Student: The target is an ATP-cone domain-containing protein from Bacillota.

Target sequence: MEIKLQIGDTEKTFVTGRPKARAVRDAIKLAKNLDPKNISEETLDEMVDFTVDTYGKQFTRDDVYDGIYADEMIEVLTKTVREVANGTSKKVESKNDQAGTVVENC

Starting binder: MSILEELERLAREAKEESDRTYNEAMRLKRAGEPGSFPRIIELFLESFKAAPIYIILLALREIEKAKQQ

A model of the two together, with the target as the first chain:
């Protein structure tokens, strides 16, 4: 997965692999406190920090705030957490498919 | 209803909520209707909130399956 940030007058693309367990744990804590009707600045910072950590800290919190337009930032943050969740689902489903084929894997 | 069946149902609901709200936010964004921005943001945030819940419920489901061995 990738994120595009405007740095200076240039758009740069960053790529990441699989997120670490800490990023997932931090996303869970965010979901508990998130009020979609009234987001706090602290919660927004934490959502950005989650994205920074997911990309292996290749950029900073400030790089995100400075590099994405305000009307697109929440979409990008949401896309990131959903891609993490979808990757976890695919691993679980792959294990279940094996169970349906070979019983010795129990 | 068994605990495993309940966990599977809850996980499915969280995934469906995340997908539904994200897709609706994207639809509204593409439509570009004036005044839709606050609703689009709310839908993305609803989707953000549901996705980690799905991950937790998948993990709990696997723990419950292991207990039954």
């Amino acid at each position: 997965m990738e994120i595009k940030l405007q740095i200076g007058d240039t758009e740069k693309t960053f790529v990441t692999g699989r997120p670490k367990a800490r990023a997932v744990r931090d996303a869970i804590k965010l979901a508990k406190n998130l009020d979609p009707k009234n987001i706090s600045e602290e919660t927004l910072d934490e959502m950005v920090d989650f994205t920074v950590d997911t990309y292996g800290k290749q950029f900073t919190r400030d790089d995100v705030y400075d590099g994405i337009y305000a009307d697109e930032m929440i979409e990008v943050l949401t896309k990131t957490v959903r891609e993490v969740a979808n990757g976890t689902s695919k691993k679980v489903e792959s294990k279940n498919d094996q169970a349906g084929t070979v019983v010795e894997n129990c | 209803m068994s605990i495993l069946e309940e966990l599977e149902r809850l996980a499915r609901e969280a995934k469906e909520e995340s997908d539904r709200t994200y897709n609706e936010a994207m639809r509204l964004k593409r439509a570009g209707e004036p005044g839709s921005f606050p609703r689009i943001i709310e839908l993305f945030l609803e989707s953000f909130k549901a996705a980690p819940i799905y991950i937790i419920l998948l993990a709990l489901r696997e723990i419950e399956k292991a207990k039954q061995q």

Tutor: All structures and effects on binding discussed here come from computation, not from experiment.

Student: What does S47A do to the binder in the first round?

Tutor: It ranks worse. Ser47, in the binder's second helix, hydrogen-bonds to the target's Arg82. Alanine has no hydroxyl and only grazes Thr78 and Arg82, so the missing bond probably explains the drop. The starting design remains the incumbent.

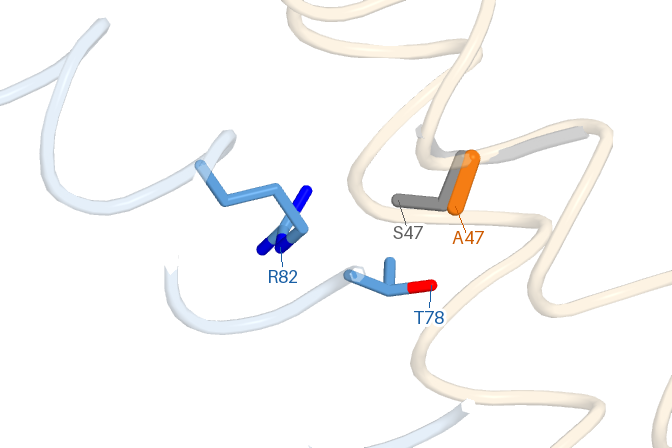
S47A beside the target's Thr78 and Arg82, with the old side chain gray, the new one orange and target residues blue. Dashes in these pictures mark polar contacts in a single prediction; some don't hold up in repeat predictions, and the text doesn't count them.

Student: How about I53D, further along that helix?

Tutor: It is predicted to be harmless, though no improvement, and is not kept. Neither isoleucine nor aspartate makes steady contact with the target here, which may be why the charge is tolerated.

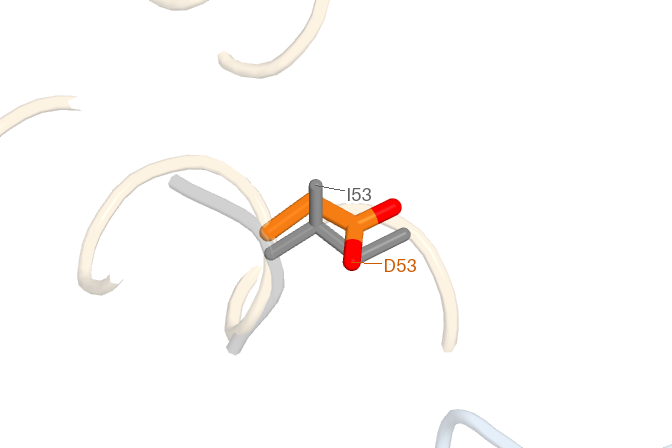
I53D, with no target residue near enough to draw.

Student: And E46D?

Tutor: Predicted binding is about the same, so Glu46 stays. It rests against the target's Pro36, which the shorter aspartate hardly reaches. That contact seems to matter little.

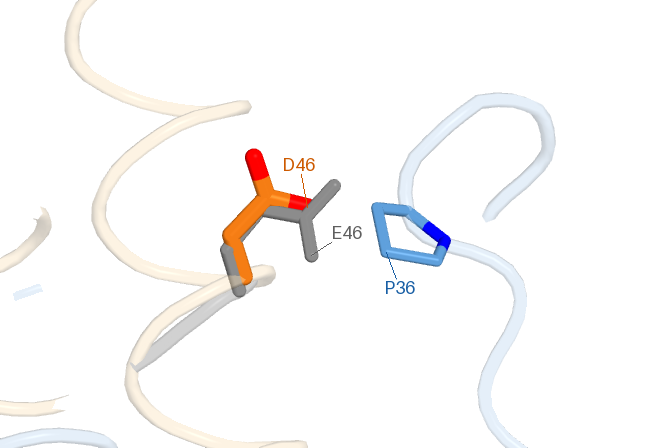
E46D and the target's Pro36.

Student: What happens with F48W?

Tutor: The design is predicted to bind far better and becomes the incumbent. Phe48 sits among the target's Leu30, Leu34, Met47, Leu77, Thr78 and Val81, a largely hydrophobic pocket. Tryptophan gives up Leu34 but reaches Ala27 and Phe50, and its ring NH hydrogen-bonds to the backbone of Leu77. Fuller packing and that bond plausibly account for the gain.

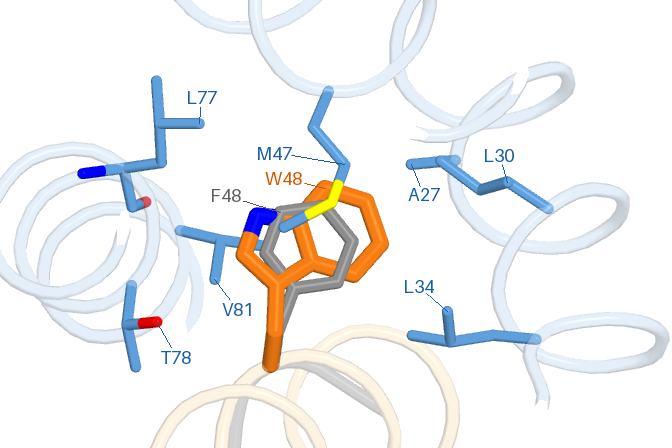
F48W among the target's Ala27, Leu30, Leu34, Met47, Leu77, Thr78 and Val81.

Student: Suppose F44Y is combined with W48F?

Tutor: The pair ranks far worse and is dropped. Phe48 returns to its earlier contacts, without the bond to the target's Leu77. Tyr44 shifts its packing from the target's Thr78 toward Ile74 and gains a hydrogen bond to Glu75. This round alone cannot divide the blame.

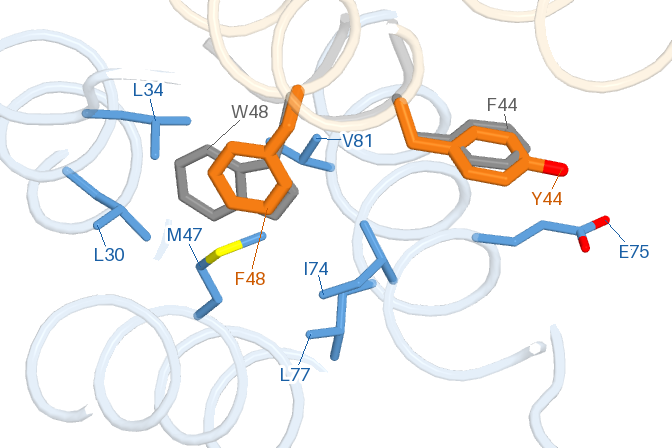
W48F and F44Y with the target's Leu30, Leu34, Met47, Ile74, Glu75, Leu77 and Val81.

Student: Then what about F44Y alone?

Tutor: Predicted binding is weaker, so Phe44 stays. Tyrosine again bonds to the target's Glu75 and keeps the backbone hydrogen bond to Thr78, but no longer lies against that threonine. The new bond may not repay the cost of taking a hydroxyl out of water. The pair's larger drop suggests that removing Trp48 also hurts in this setting.

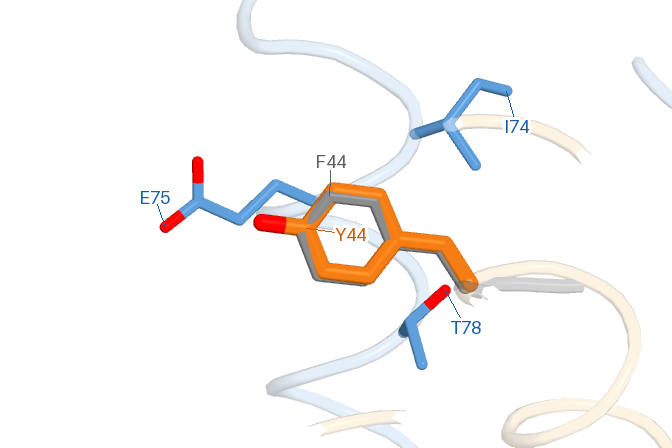
F44Y next to the target's Ile74, Glu75 and Thr78.

Student: How does W48K fare?

Tutor: It ranks far worse and is discarded. The complex cannot be modelled reliably, so lysine's contacts are unknown. Presumably a charged, flexible chain is a poor substitute for a ring in that hydrophobic pocket.

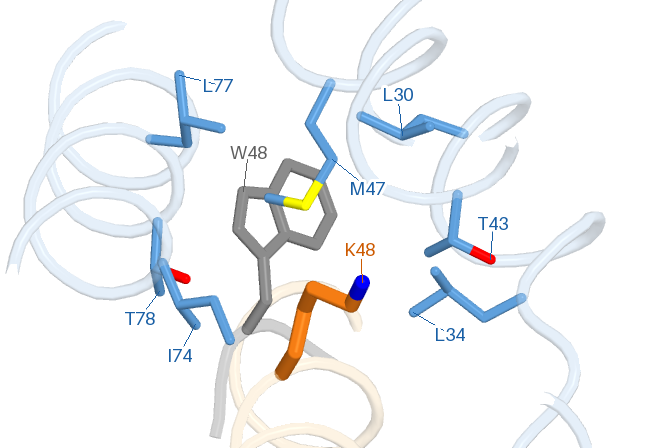
W48K with the target's Leu30, Leu34, Thr43, Met47, Ile74, Leu77 and Thr78.

Student: What about Y22E together with F44Y?

Tutor: That design is predicted to bind far worse, and the incumbent stands. Tyr22, in the binder's first helix, covers the target's Thr78 and Arg82. Glutamate loses Thr78 but forms salt bridges with Lys79 and Arg82, while Tyr44 again bonds to Glu75. The drop exceeds that of F44Y alone, suggesting that these salt bridges cannot replace the aromatic ring.

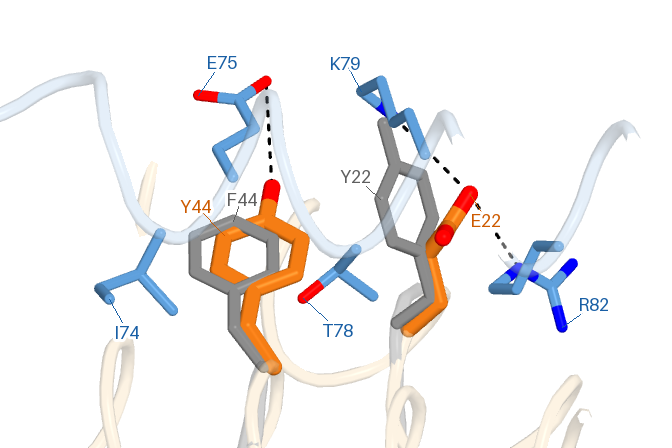
F44Y and Y22E with the target's Ile74, Glu75, Thr78, Lys79 and Arg82.

Student: What if E46K reverses a charge?

Tutor: The ranking hardly moves, and the change is not adopted. Lysine leans on the target's Pro36 as glutamate does, although the binder's Glu42 loses its salt bridge to the target's Lys37. Position 46 appears indifferent to charge.

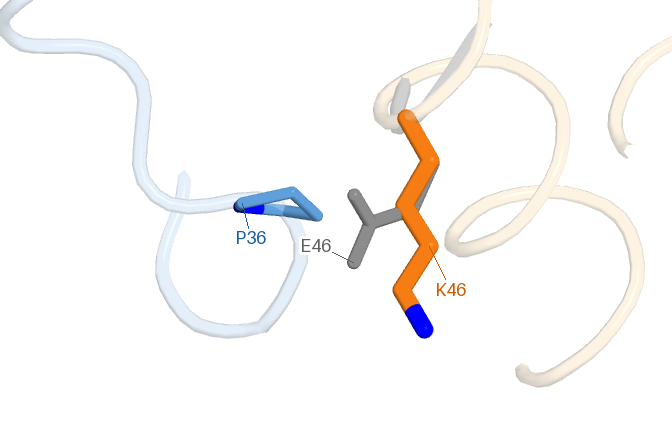
E46K beside the target's Pro36.

Student: And D19R with K65F?

Tutor: Together they are predicted to be very harmful, so neither is kept. Asp19, in the first helix, forms a salt bridge with the target's Arg82; arginine breaks it and brings like charges together. Near the binder's C-terminus, Lys65 only brushes the target's Asn96, and phenylalanine finds no steady partner. The lost bridge is the likelier cause, but neither change is tested alone.

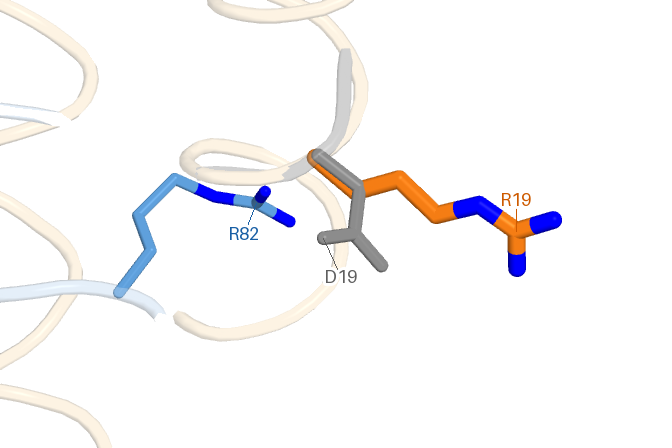
D19R and the target's Arg82.

Student: What does S47W do?

Tutor: Predicted binding is far weaker, and Ser47 stays. In the incumbent, the serine only skims the target's Thr78 and Arg82. Tryptophan yields no dependable model of the complex, perhaps because there is no room for it.

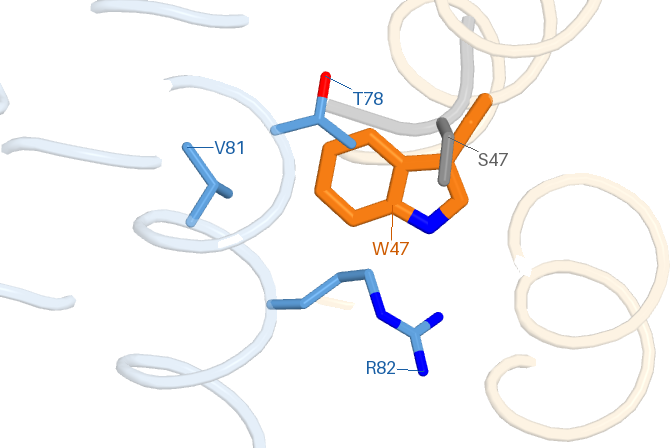
S47W with the target's Thr78, Val81 and Arg82.

Student: How about tryptophan elsewhere, with I55W?

Tutor: It ranks worse and is set aside. Ile55, in the second helix, meets the target's Val84 and Ala85. Tryptophan adds Val24, Ala27, Phe50 and a hydrogen bond to Thr88, while the binder's Leu58 loses touch with Thr88. The contacts do not readily explain the loss, and they show that touching more of the target is no guarantee of a gain.

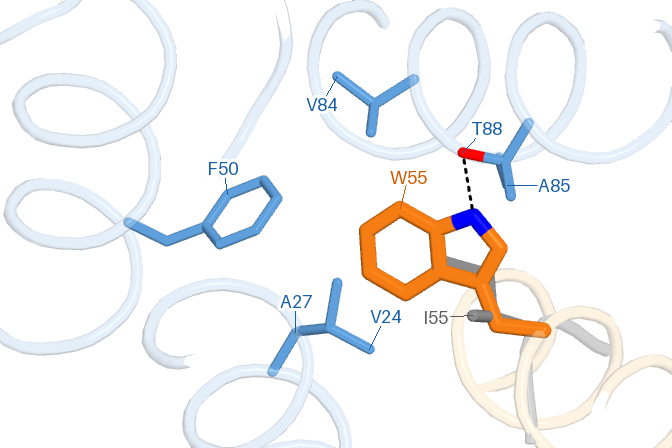
I55W among the target's Val24, Ala27, Phe50, Val84, Ala85 and Thr88.

Student: What comes of P52I?

Tutor: It is predicted to be helpful, giving a new incumbent with Trp48 and Ile52. Pro52 touches the target's Ala27, Ile28, Ala31 and Val81. Isoleucine trades Ile28 and Ala31 for Leu30 and Leu34, and the binder's Trp48, Lys49 and Ile53 also settle against that Leu34. Isoleucine may fit this nonpolar patch better, and it restores a backbone NH that proline lacks, which could steady the second helix.

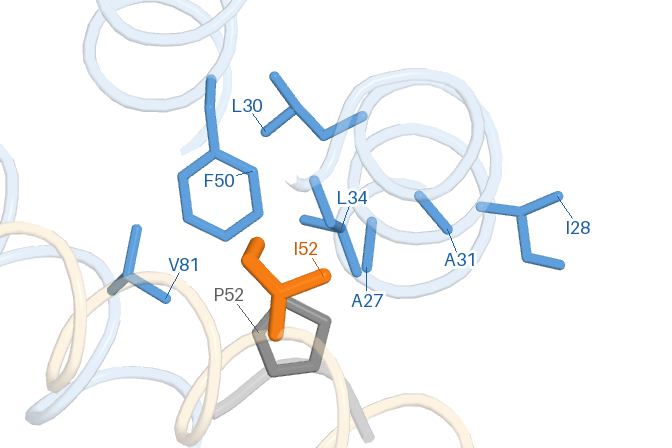
P52I with the target's Ala27, Ile28, Leu30, Ala31, Leu34, Phe50 and Val81.

Student: And Y22F, which removes just a hydroxyl?

Tutor: The design is predicted to bind worse, so Tyr22 stays. Phenylalanine keeps the target's Thr78 and Arg82 and adds Lys79, so the local contacts offer no clear reason. Farther away, the binder's Ile52 loses the target's Leu30 and Leu34, which might contribute.

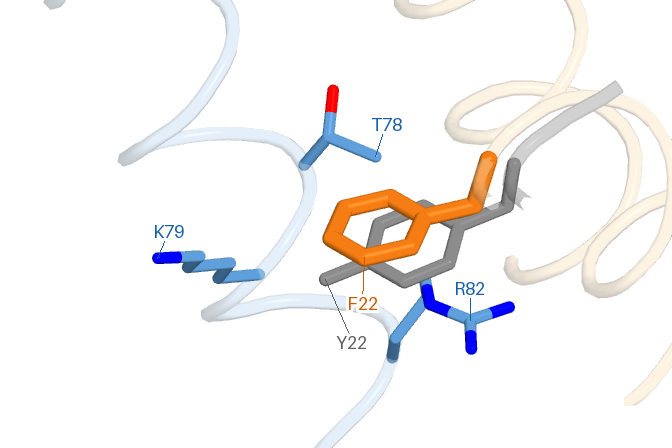
Y22F by the target's Thr78, Lys79 and Arg82.

Student: What does I53D do on this incumbent?

Tutor: Here it ranks worse and is rejected. Ile53 now rests on the target's Leu34, a contact that aspartate cannot maintain, and the binder's Ile52 also slips off the target's Leu30. The earlier tolerance probably depended on position 53 having no packing to lose.

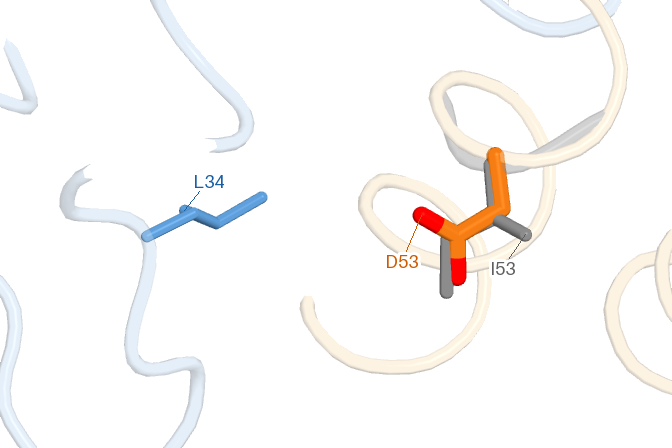
I53D and the target's Leu34.

Student: How do K29I and I53P fare together?

Tutor: Predicted binding is much weaker, and both are dropped. No trustworthy arrangement of the complex emerges. Isoleucine cannot make the salt bridge from Lys29, in the first helix, to the target's Glu75. Proline replaces the side chain resting on the target's Leu34 and may kink the second helix. Either or both could be responsible.

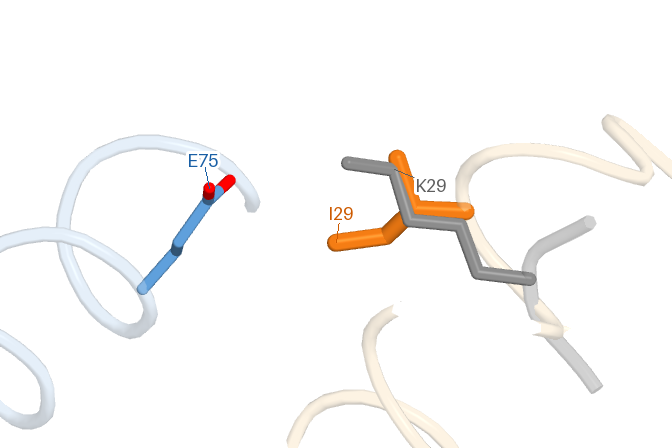
K29I beside the target's Glu75.

Student: What about S47L?

Tutor: It ranks far worse, leaving the incumbent in place. As with tryptophan, the binder's placement becomes too uncertain to read contacts. Both results suggest that the space beside the target's Thr78 and Arg82 admits only a small side chain.

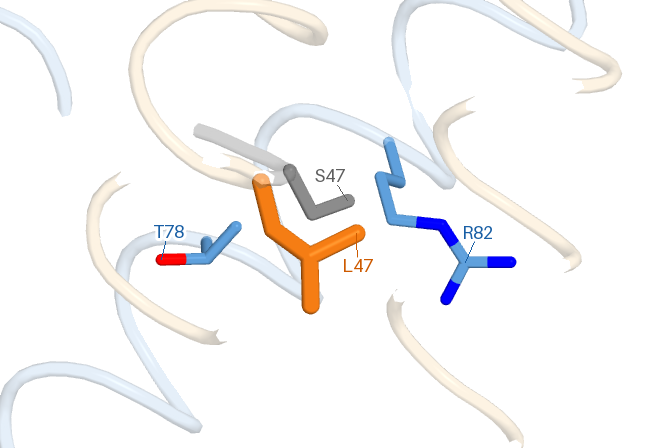
S47L near the target's Thr78 and Arg82.

Student: And S47A combined with W48F?

Tutor: The pair is predicted to bind better and becomes the incumbent. Ala47 grazes the target's Thr78 and Arg82, as the serine does by now, so no hydrogen bond is sacrificed. Likewise, Trp48 in the Ile52 design already lacks its bond to the target's Leu77. Phe48 regains packing with Leu77, and the binder's Ile52 exchanges the target's Leu34 for Ala31 and Phe50, while Ile53 also leaves Leu34. The smaller ring may share the pocket better with Ile52, but neither change is isolated in this setting.

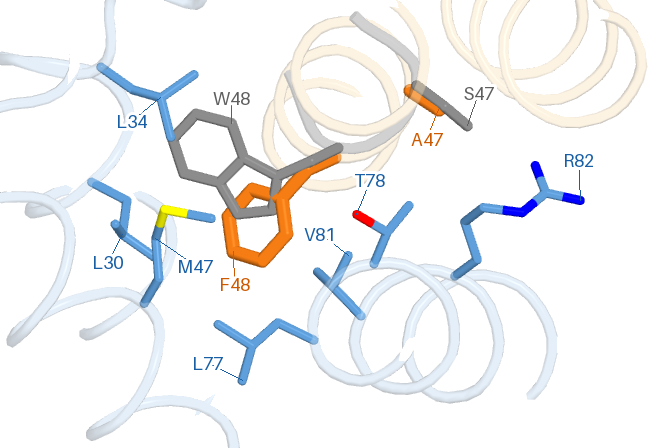
W48F and S47A with the target's Leu30, Leu34, Met47, Leu77, Thr78, Val81 and Arg82.

Student: Which design is best overall?

Tutor: This one, which ranks far better than the start and has a confidently predicted interface. With Phe48 restored, it differs only by S47A and P52I.

Final binder: MSILEELERLAREAKEESDRTYNEAMRLKRAGEPGSFPRIIELFLEAFKAAIIYIILLALREIEKAKQQ

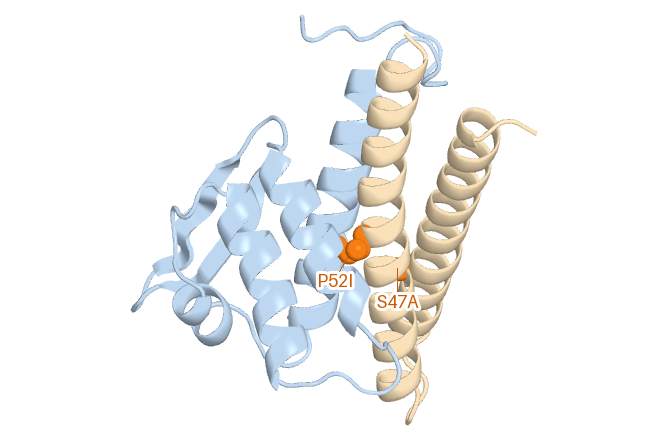
The whole final complex, with the target pale blue, the binder pale orange and side chains that differ from the start as orange spheres.

Student: So what does this target want from a binder?

Tutor: The predictions favor a hydrophobic face on the binder's second helix. Position 48 needs an aromatic ring in the pocket around the target's Leu30, Met47, Leu77 and Val81: tryptophan does better alongside Pro52, while the best design has phenylalanine with Ala47 and Ile52. Isoleucine is favored over proline at 52 and over tryptophan at 55, and phenylalanine over tyrosine at 44. Position 47 should stay small.

On the first helix, the predictions favor Tyr22 against the target's Thr78 and Arg82. The best design also keeps salt bridges from Asp19 to the target's Arg82 and from Lys29 to its Glu75, though these are only tested in paired changes. Binder position 46 tolerates either charge.

The things to avoid are bulk at 47, lysine at 48, aspartate at 53 when that position contacts the target, and probably a positive charge at 19 or proline at 53. Extra contacts do not ensure stronger predicted binding, and a change is best judged again once its neighbors have changed.